How does a small protein grip a surface where greasy rings lie among charges of both signs? This site on NADPH-dependent FMN reductase from Hyphomicrobiales has a loop rich in aromatic and other nonpolar side chains, flanked by helices bearing acids and arginines. Covering a charge strips away its water, a cost that the binder must somehow repay.

The target sequence: MLRIVGVTGSVSSPSRTRAVVEATLARIGDAPDVERTLIDVAELLPWLAIRCRDEASPPILHALDAIEGADLLIVGTPVYKGSYTGMLKHLFDLLNYPALFKTPVGLIAVGGSDRHALVIEHELRPLFGFFGAKTLPTGIFLSDKTIEGGRVTDDAANARLDHLVGEAVHELDLVRLRKAKASTN

The starting minibinder, 91 residues long: SEEKFEYRVKEMRRWFRKAFIDFGLSEKEADEILDELLDKYKEKVKENGYTKENYYWLVNRLKYEARKRLKKVEDLEELEEFFEMAKEQFQ

A model of the two together, with the target as the first chain:
């Protein structure tokens, strides 16, 4: 069983970011051996005002366990003040540091202006670099206007999303091979 | 508390196991190492408390046993990096 996990950093519901992440997970993991989970920061807010993991309630512990157990992670965030959301960062502050080592991570950001496109390389990739994660080469920045009804409407944006999905599927195939090899011995 | 410690041991077992398989150990090898050394770690903590010294003992022993069973020295730098990150996790 392969586990793919989406994490969405919006503090509001409904969220265009969440819709894109859910659709991306569905494209990557439409197979009988893949389990999909979505961790939505907006749903965690009632329990997220804690100083450390030792204070975490069950909803937070479940989210952290899901993220740490992922074979592949898709992280999507709206751009707040030029970066990922503060509450997304706080959720990741609670992780066990080694848990994401070499975990494949796809990065998605949604902003109101194309001037924020560098948020992938300047904010998100370094965050997951600290964890030693294997961030996928294709990062996705989307303008709000390219998302309607939870769907990406722009052809160039869809082509980049296709590349990310292909990279994620490849990484899952590598994980599948490693798990199959590990189970035969 | 004892409940929180047991939960933390369960968490450690999970991400160590995931890493061991990624480095190339079989499930059997990973589980044998983890079952033995986490049981010993629990006894050390019961006797001497949850300390940096007991935790570093665990991490160093896990690294040694995993490395001993890896037949290829591919990505030795990654193995070292992972175990350094594991040490930094304490507290």
């Amino acid at each position: 069983m392969l586990r793919i996990v989406g994490v969405t950093g919006s503090v509001s519901s409904p969220s265009r970011t969440r819709a894109v992440v859910e659709a991306t997970l569905a494209r990557i993991g439409d197979a009988p051996d893949v389990e999909r989970t979505l961790i939505d920061v907006a749903e965690l807010l009632p329990w997220l005002a804690i100083r450390c993991r030792d204070e975490a309630s069950p909803p937070i512990l479940h989210a952290l366990d899901a993220i740490e157990g992922a074979d592949l992670l898709i992280v999507g965030t709206p751009v707040y003040k030029g970066s990922y959301t503060g509450m997304l960062k706080h959720l990741f502050d609670l992780l066990n540091y080694p848990a994401l080592f070499k975990t494949p991570v796809g990065l998605i950001a949604v902003g109101g202006s194309d001037r924020h496109a560098l948020v992938i390389e300047h904010e998100l990739r370094p965050l997951f670099g600290f964890f030693g994660a294997k961030t996928l080469p294709t990062g996705i920045f989307l303008s709000d206007k390219t998302i309607e009804g939870g769907r990406v409407t722009d052809d160039a944006a869809n082509a980049r999303l296709d590349h990310l999905v292909g990279e994620a599927v490849h990484e899952l195939d590598l994980v599948r091979l490693r798990k199959a090899k590990a189970s035969t011995n | 508390s004892e409940e929180k410690f047991e939960y933390r041991v369960k968490e450690m077992r999970r991400w160590f196991r995931k890493a061991f398989i990624d480095f190339g150990l079989s499930e059997k090898e990973a589980d044998e190492i983890l079952d033995e050394l986490l049981d010993k770690y629990k006894e050390k903590v019961k006797e001497n408390g949850y300390t940096k010294e007991n935790y570093y003992w665990l991490v160093n022993r896990l690294k040694y046993e995993a490395r001993k069973r890896l037949k290829k020295v591919e990505d030795l730098e990654e193995l070292e990096e992972f175990f350094e990150m594991a040490k930094e996790q304490f507290q």

Every structure and binding effect here is predicted by computation, and none is measured. Each design is compared with the parent sequence, meaning the best one so far.

## Positions 25 and 86

How does L25M/A86E compare with the parent sequence in affinity? It is predicted to fall far short.

The binder's Leu25, in a loop, only grazes target Ala182, and its Ala86, on helix 4, grazes target Pro98. After the swaps, no reliable bound arrangement emerges. A charged glutamate beside the nonpolar proline may be the trouble, but neither swap is tested alone.

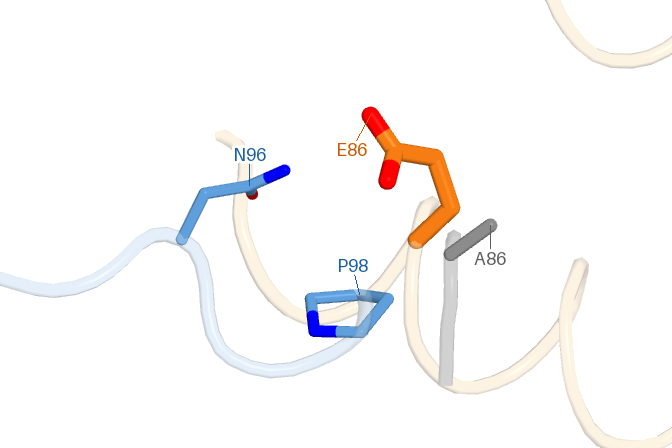
A86E near target Asn96 and Pro98, with the old side chain gray, the new one orange and target residues blue. Throughout, dashed lines are the polar contacts of just the one model drawn; only those that persist from model to model count as bonds in the text.

## Positions 85 and 89

Is M85V/Q89R a weaker or stronger partner for the target? Much weaker, the prediction says.

On binder helix 4, Met85 nestles among target Tyr97, Pro98, Phe101 and Phe131, while Gln89 hydrogen-bonds to target Asn96 and the Tyr97 backbone. The new design cannot be placed on the target with confidence. Valine may be too short for the patch, arginine too bulky for those bonds, or both.

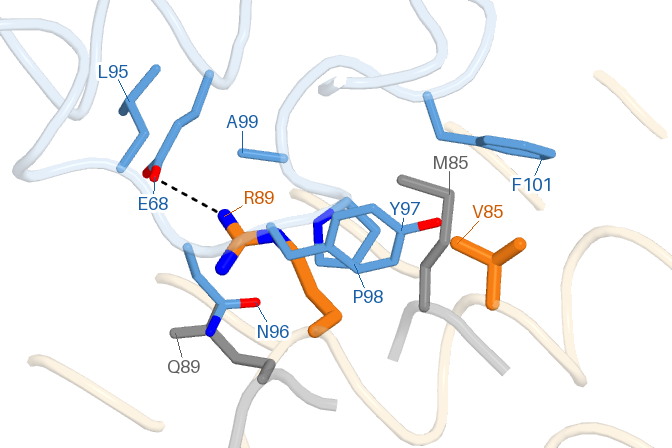
M85V/Q89R beside target Asn96, Tyr97, Pro98 and Phe101.

## Positions 11 and 28

What does E11Q/K28Q do to affinity? Nothing meaningful; predicted affinity holds steady.

Glu11, on binder helix 1, forms a salt bridge with target Arg53 and a hydrogen bond with Asn96, but sits near the like charge of Asp65. Glutamine gives up both attraction and repulsion, which may cancel. On helix 2, Gln28 gains a hydrogen bond to target Asn185. Neither swap is kept.

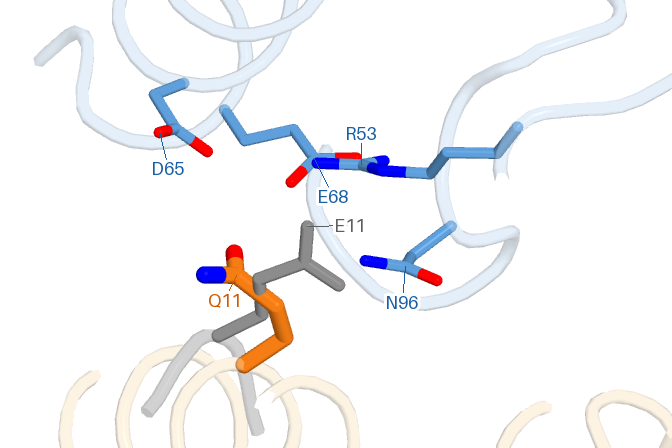
E11Q among target Arg53, Asp65, Glu68 and Asn96.

## Position 26

How does S26L measure up to the parent sequence? The two match closely in predicted affinity.

In the binder's loop, Ser26 rests against target Asn185, whereas leucine leans on Ala182. Elsewhere, binder Lys18 loses its hydrogen bond to the target's Glu68 backbone, and binder Phe23 and Met85 slip off target Phe101 and Pro98, respectively. The new packing may offset these losses, but serine stays.

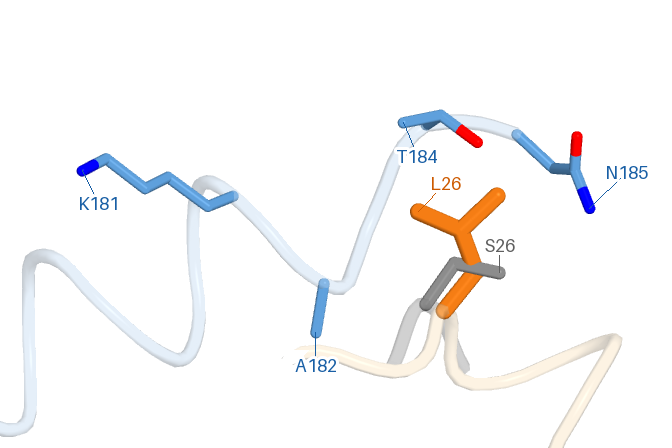
S26L near target Ala182 and Asn185.

## Position 28

Does K28S make a weaker or stronger partner? Apparently neither, as modelled.

Binder Lys28 only brushes target Asn185, and serine does the same. A position this peripheral probably contributes little, and the parent sequence stands.

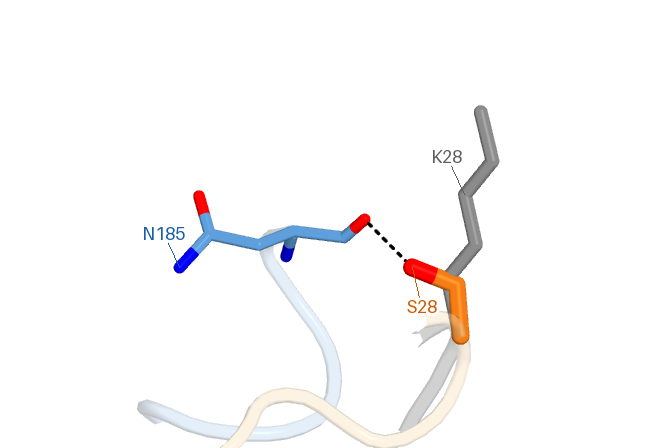
K28S beside target Asn185.

## Position 85

What happens to affinity with M85F? It is predicted to drop sharply.

Phenylalanine keeps methionine's contacts with target Tyr97, Phe101 and Phe131, loses Pro98 and reaches Gly132. Binder Phe23 and Glu78 also come away from target Phe101. Since S26L sheds some of the same contacts harmlessly, the losses are an incomplete explanation. Perhaps a rigid ring cannot follow this surface as flexible methionine does.

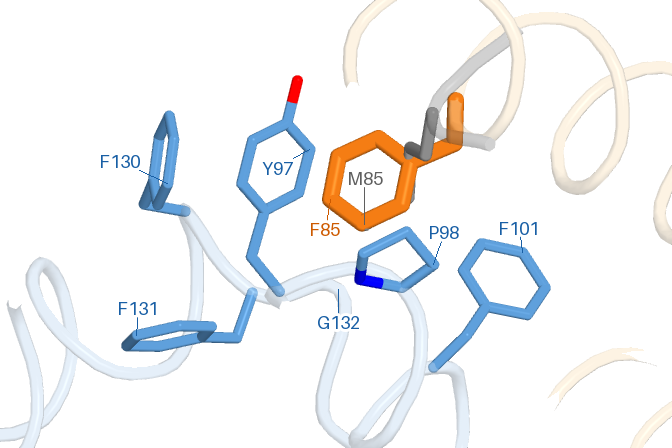
M85F among target Tyr97, Pro98, Phe101, Phe131 and Gly132.

## Positions 78 and 86

Where does E78R/A86R stand against the parent sequence? Far below it in computed affinity.

Glu78, on binder helix 4, lies against target Phe101 and pairs with Lys102, so arginine would bring two positive charges together. At 86, a long charged chain replaces the small alanine next to target Pro98. Either could explain why no convincing complex emerges. Both designs with a charge at 86 fare badly, though each carries a second swap.

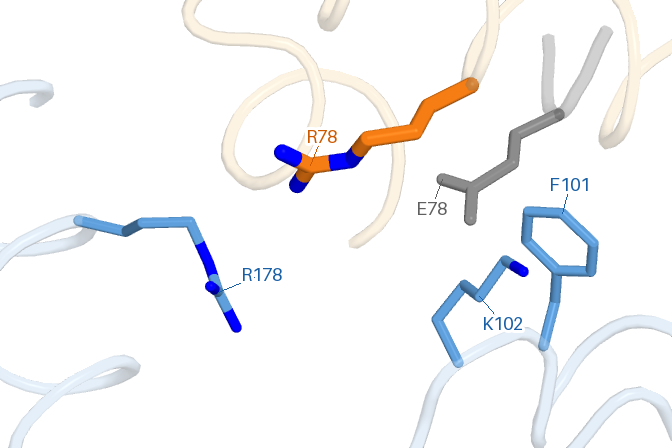
E78R near target Phe101, Lys102 and Arg178.

## Positions 7 and 82

Is the binder a weaker or stronger partner with Y7R/F82T? Far weaker, by prediction.

On helix 1, Tyr7 touches target Leu61 and hydrogen-bonds to Asp65. Arginine instead pairs with target Asp54 while approaching the like charge of Arg53. On helix 4, Phe82 covers target Pro98 and Phe101, but threonine reaches only Phe101. Repulsion and lost nonpolar cover are both plausible causes, and this design cannot separate them.

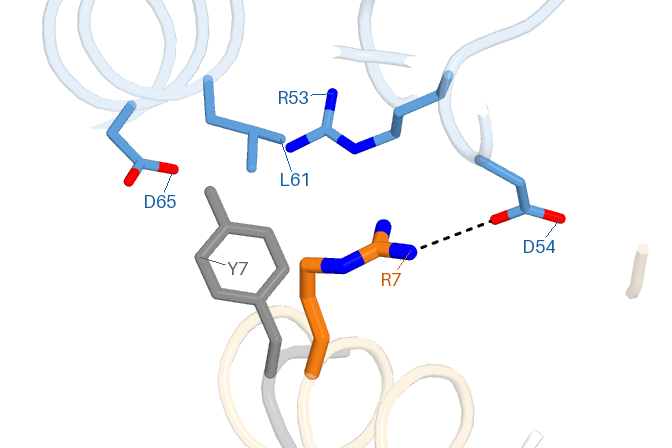
Y7R among target Arg53, Asp54, Leu61 and Asp65.

## Position 22

What does D22Y do to the binder's affinity? It raises the predicted affinity.

Asp22, on helix 1, makes a salt bridge with target Arg178. Tyrosine trades that for packing against Phe101, Lys102 and Arg178. Lysine and arginine have long hydrocarbon stems, and covering these with a ring may be worth more than an ion pair competing with water. D22Y enters the parent sequence.

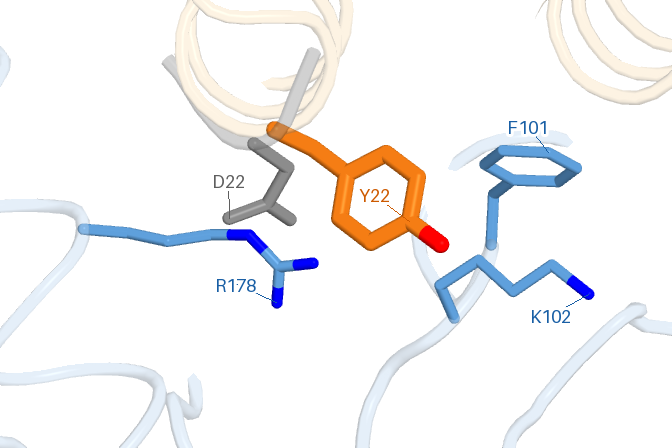
D22Y beside target Phe101, Lys102 and Arg178.

## Position 88

How does E88N compare with the updated parent sequence? It is expected to bind about as well.

Glutamate and asparagine both lie against target Tyr97 from binder helix 4, suggesting that this contact needs no charge. Glu88 is retained.

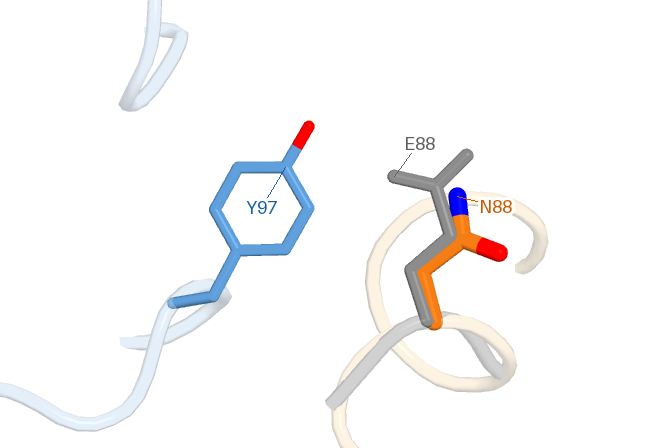
E88N next to target Tyr97.

## Positions 7 and 23

Is Y7R/F23M a weaker or stronger partner? Stronger, it appears from the prediction.

Here Arg7 keeps tyrosine's contact with target Leu61 but not its hydrogen bond to Asp65. Farther along helix 1, Phe23 touches target Phe101, whereas Met23 finds no lasting partner. Binder Tyr22 also leaves Phe101, while Met85 regains target Pro98.

These contacts do not readily explain the gain, and neither swap can claim it alone. Both are carried forward. Arg7 is evidently tolerable, which shifts suspicion in Y7R/F82T toward the threonine.

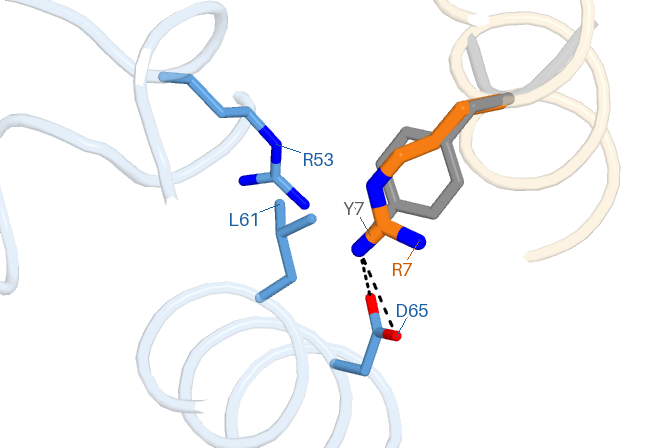
Y7R near target Arg53, Leu61 and Asp65.

## Positions 4 and 78

What effect does K4I/E78D have on affinity? The computed affinity rises.

Early in helix 1, Ile4 rests on target Asp54, as lysine does. In the current parent sequence, Glu78 merely lies against target Lys102, while the shorter aspartate forms a salt bridge with it and touches Phe101. A better-placed acid may be the reason, though isoleucine could contribute too. Both swaps join the parent sequence.

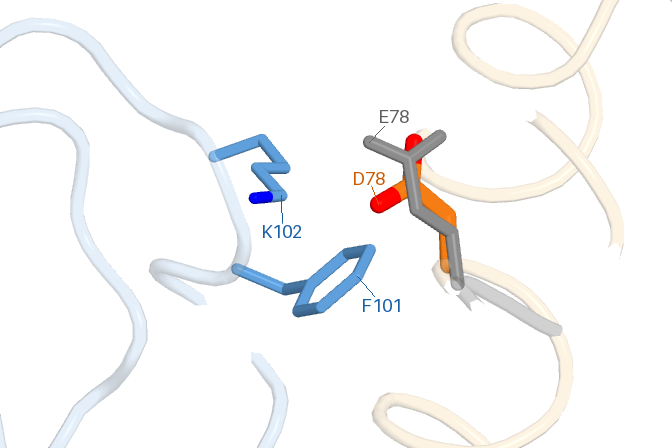
E78D beside target Phe101 and Lys102.

## Position 89

How does Q89N fare against the parent sequence? Its modelled affinity is a close match.

Asparagine preserves glutamine's hydrogen bonds to target Asn96 and the Tyr97 backbone, along with its packing against Asn96 and Pro98. The amide seems to matter more than its exact reach. Gln89 stays.

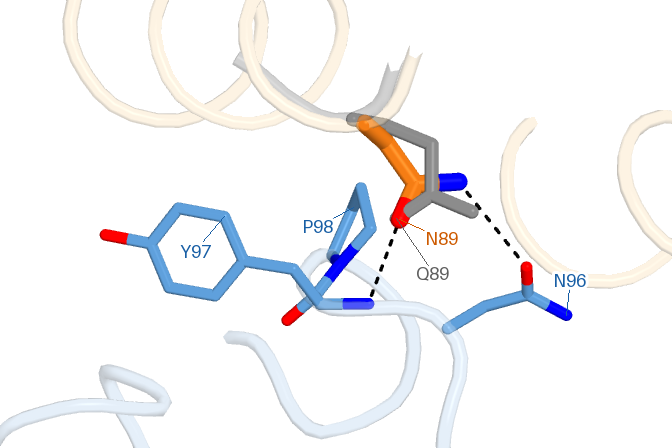
Q89N with target Asn96, Tyr97 and Pro98.

## Positions 11 and 15

Does E11Y/W15L give a weaker or stronger partner? A much weaker one is predicted.

Tyr11 still leans on target Arg53, but loses glutamate's salt bridge there and its hydrogen bond to Asn96. One helical turn along, Trp15 spans target Asn96, Pro98 and Ala99, while leucine misses Asn96. Because E11Q/K28Q gives up the same polar bonds at little cost, the smaller residue at 15 or the added bulk at 11 is the likelier cause.

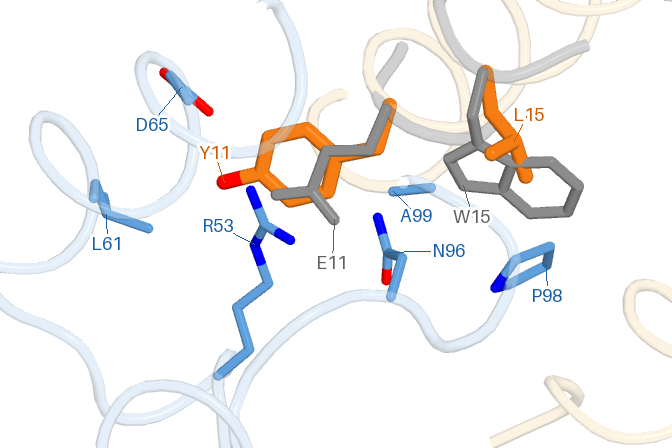
E11Y/W15L near target Arg53, Asn96, Pro98 and Ala99.

## Positions 11 and 22

What does E11D/Y22D do to affinity? It lowers it, according to the prediction.

Binder Asp11 keeps the bonds to target Arg53 and Asn96, but now lies near Glu68 as well as Asp65. Binder Asp22 exchanges tyrosine's packing on target Lys102 and Arg178 for the old salt bridge. Undoing a favorable swap probably explains some of the decline, and crowded negative charges may add to it.

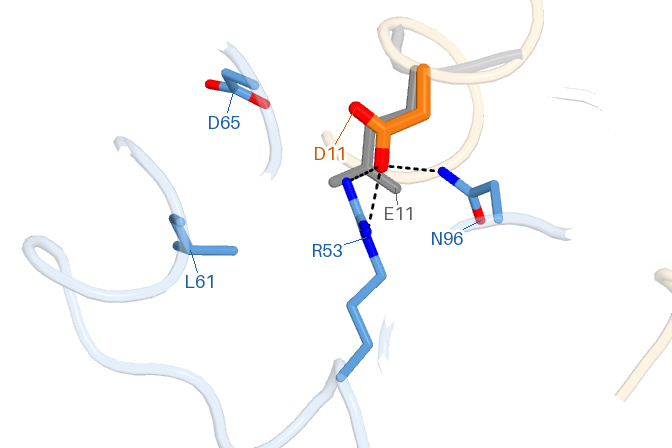
E11D among target Arg53, Asp65 and Asn96.

## Position 82

How does F82N compare with the parent sequence? Its predicted affinity falls short.

Like threonine earlier, asparagine touches target Phe101 but abandons Pro98. Binder Lys18 also loses a hydrogen bond to the target's Ala99 backbone. This time the swap stands alone, supporting the inference that position 82 needs a large nonpolar side chain.

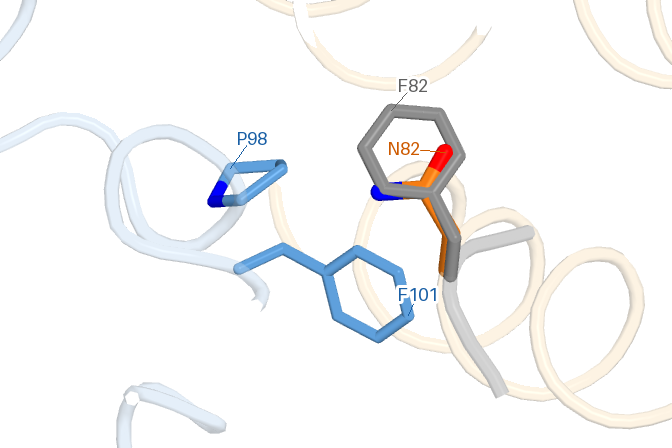
F82N beside target Pro98 and Phe101.

## What does this target want?

The best design carries K4I/Y7R/D22Y/F23M/E78D. Its interface is modelled with confidence, and it is predicted to bind far better than the starting minibinder.

Its sequence: SEEIFERRVKEMRRWFRKAFIYMGLSEKEADEILDELLDKYKEKVKENGYTKENYYWLVNRLKYEARKRLKKVEDLEDLEEFFEMAKEQFQ

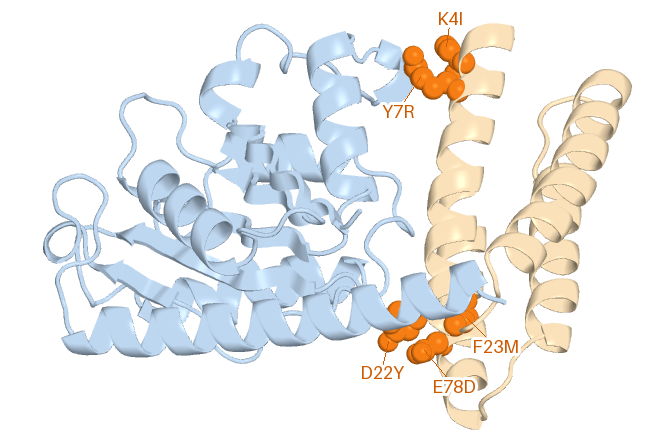
The whole final complex, with the target pale blue, the binder pale orange and the side chains that differ from the start as orange spheres.

The predictions favor nonpolar cover over the target loop from Asn96 to Phe101, supplied by binder Trp15, Phe82 and the flexible Met85, with an amide at 89 for hydrogen bonds. They also favor tyrosine at 22 against target Lys102 and Arg178.

Around that core, the best design has an acid at 78 facing target Lys102. Binder Arg8, Glu11 and Arg14 pair with target Asp54, Arg53 and Asp65, respectively, and Lys18 bonds to the target backbone, although 8, 14 and 18 are never varied. Ile4 with Asp78, and Arg7 with Met23, are supported only as pairs. Positions 26, 28 and 88 appear tolerant of the swaps tried.

The predictions disfavor a small polar residue at 82 and phenylalanine at 85. With less certainty, because the swaps come in pairs, they also warn against shrinking Trp15 or Met85, placing a ring at 11 or a charge at 86, and putting arginine at 78 or 89.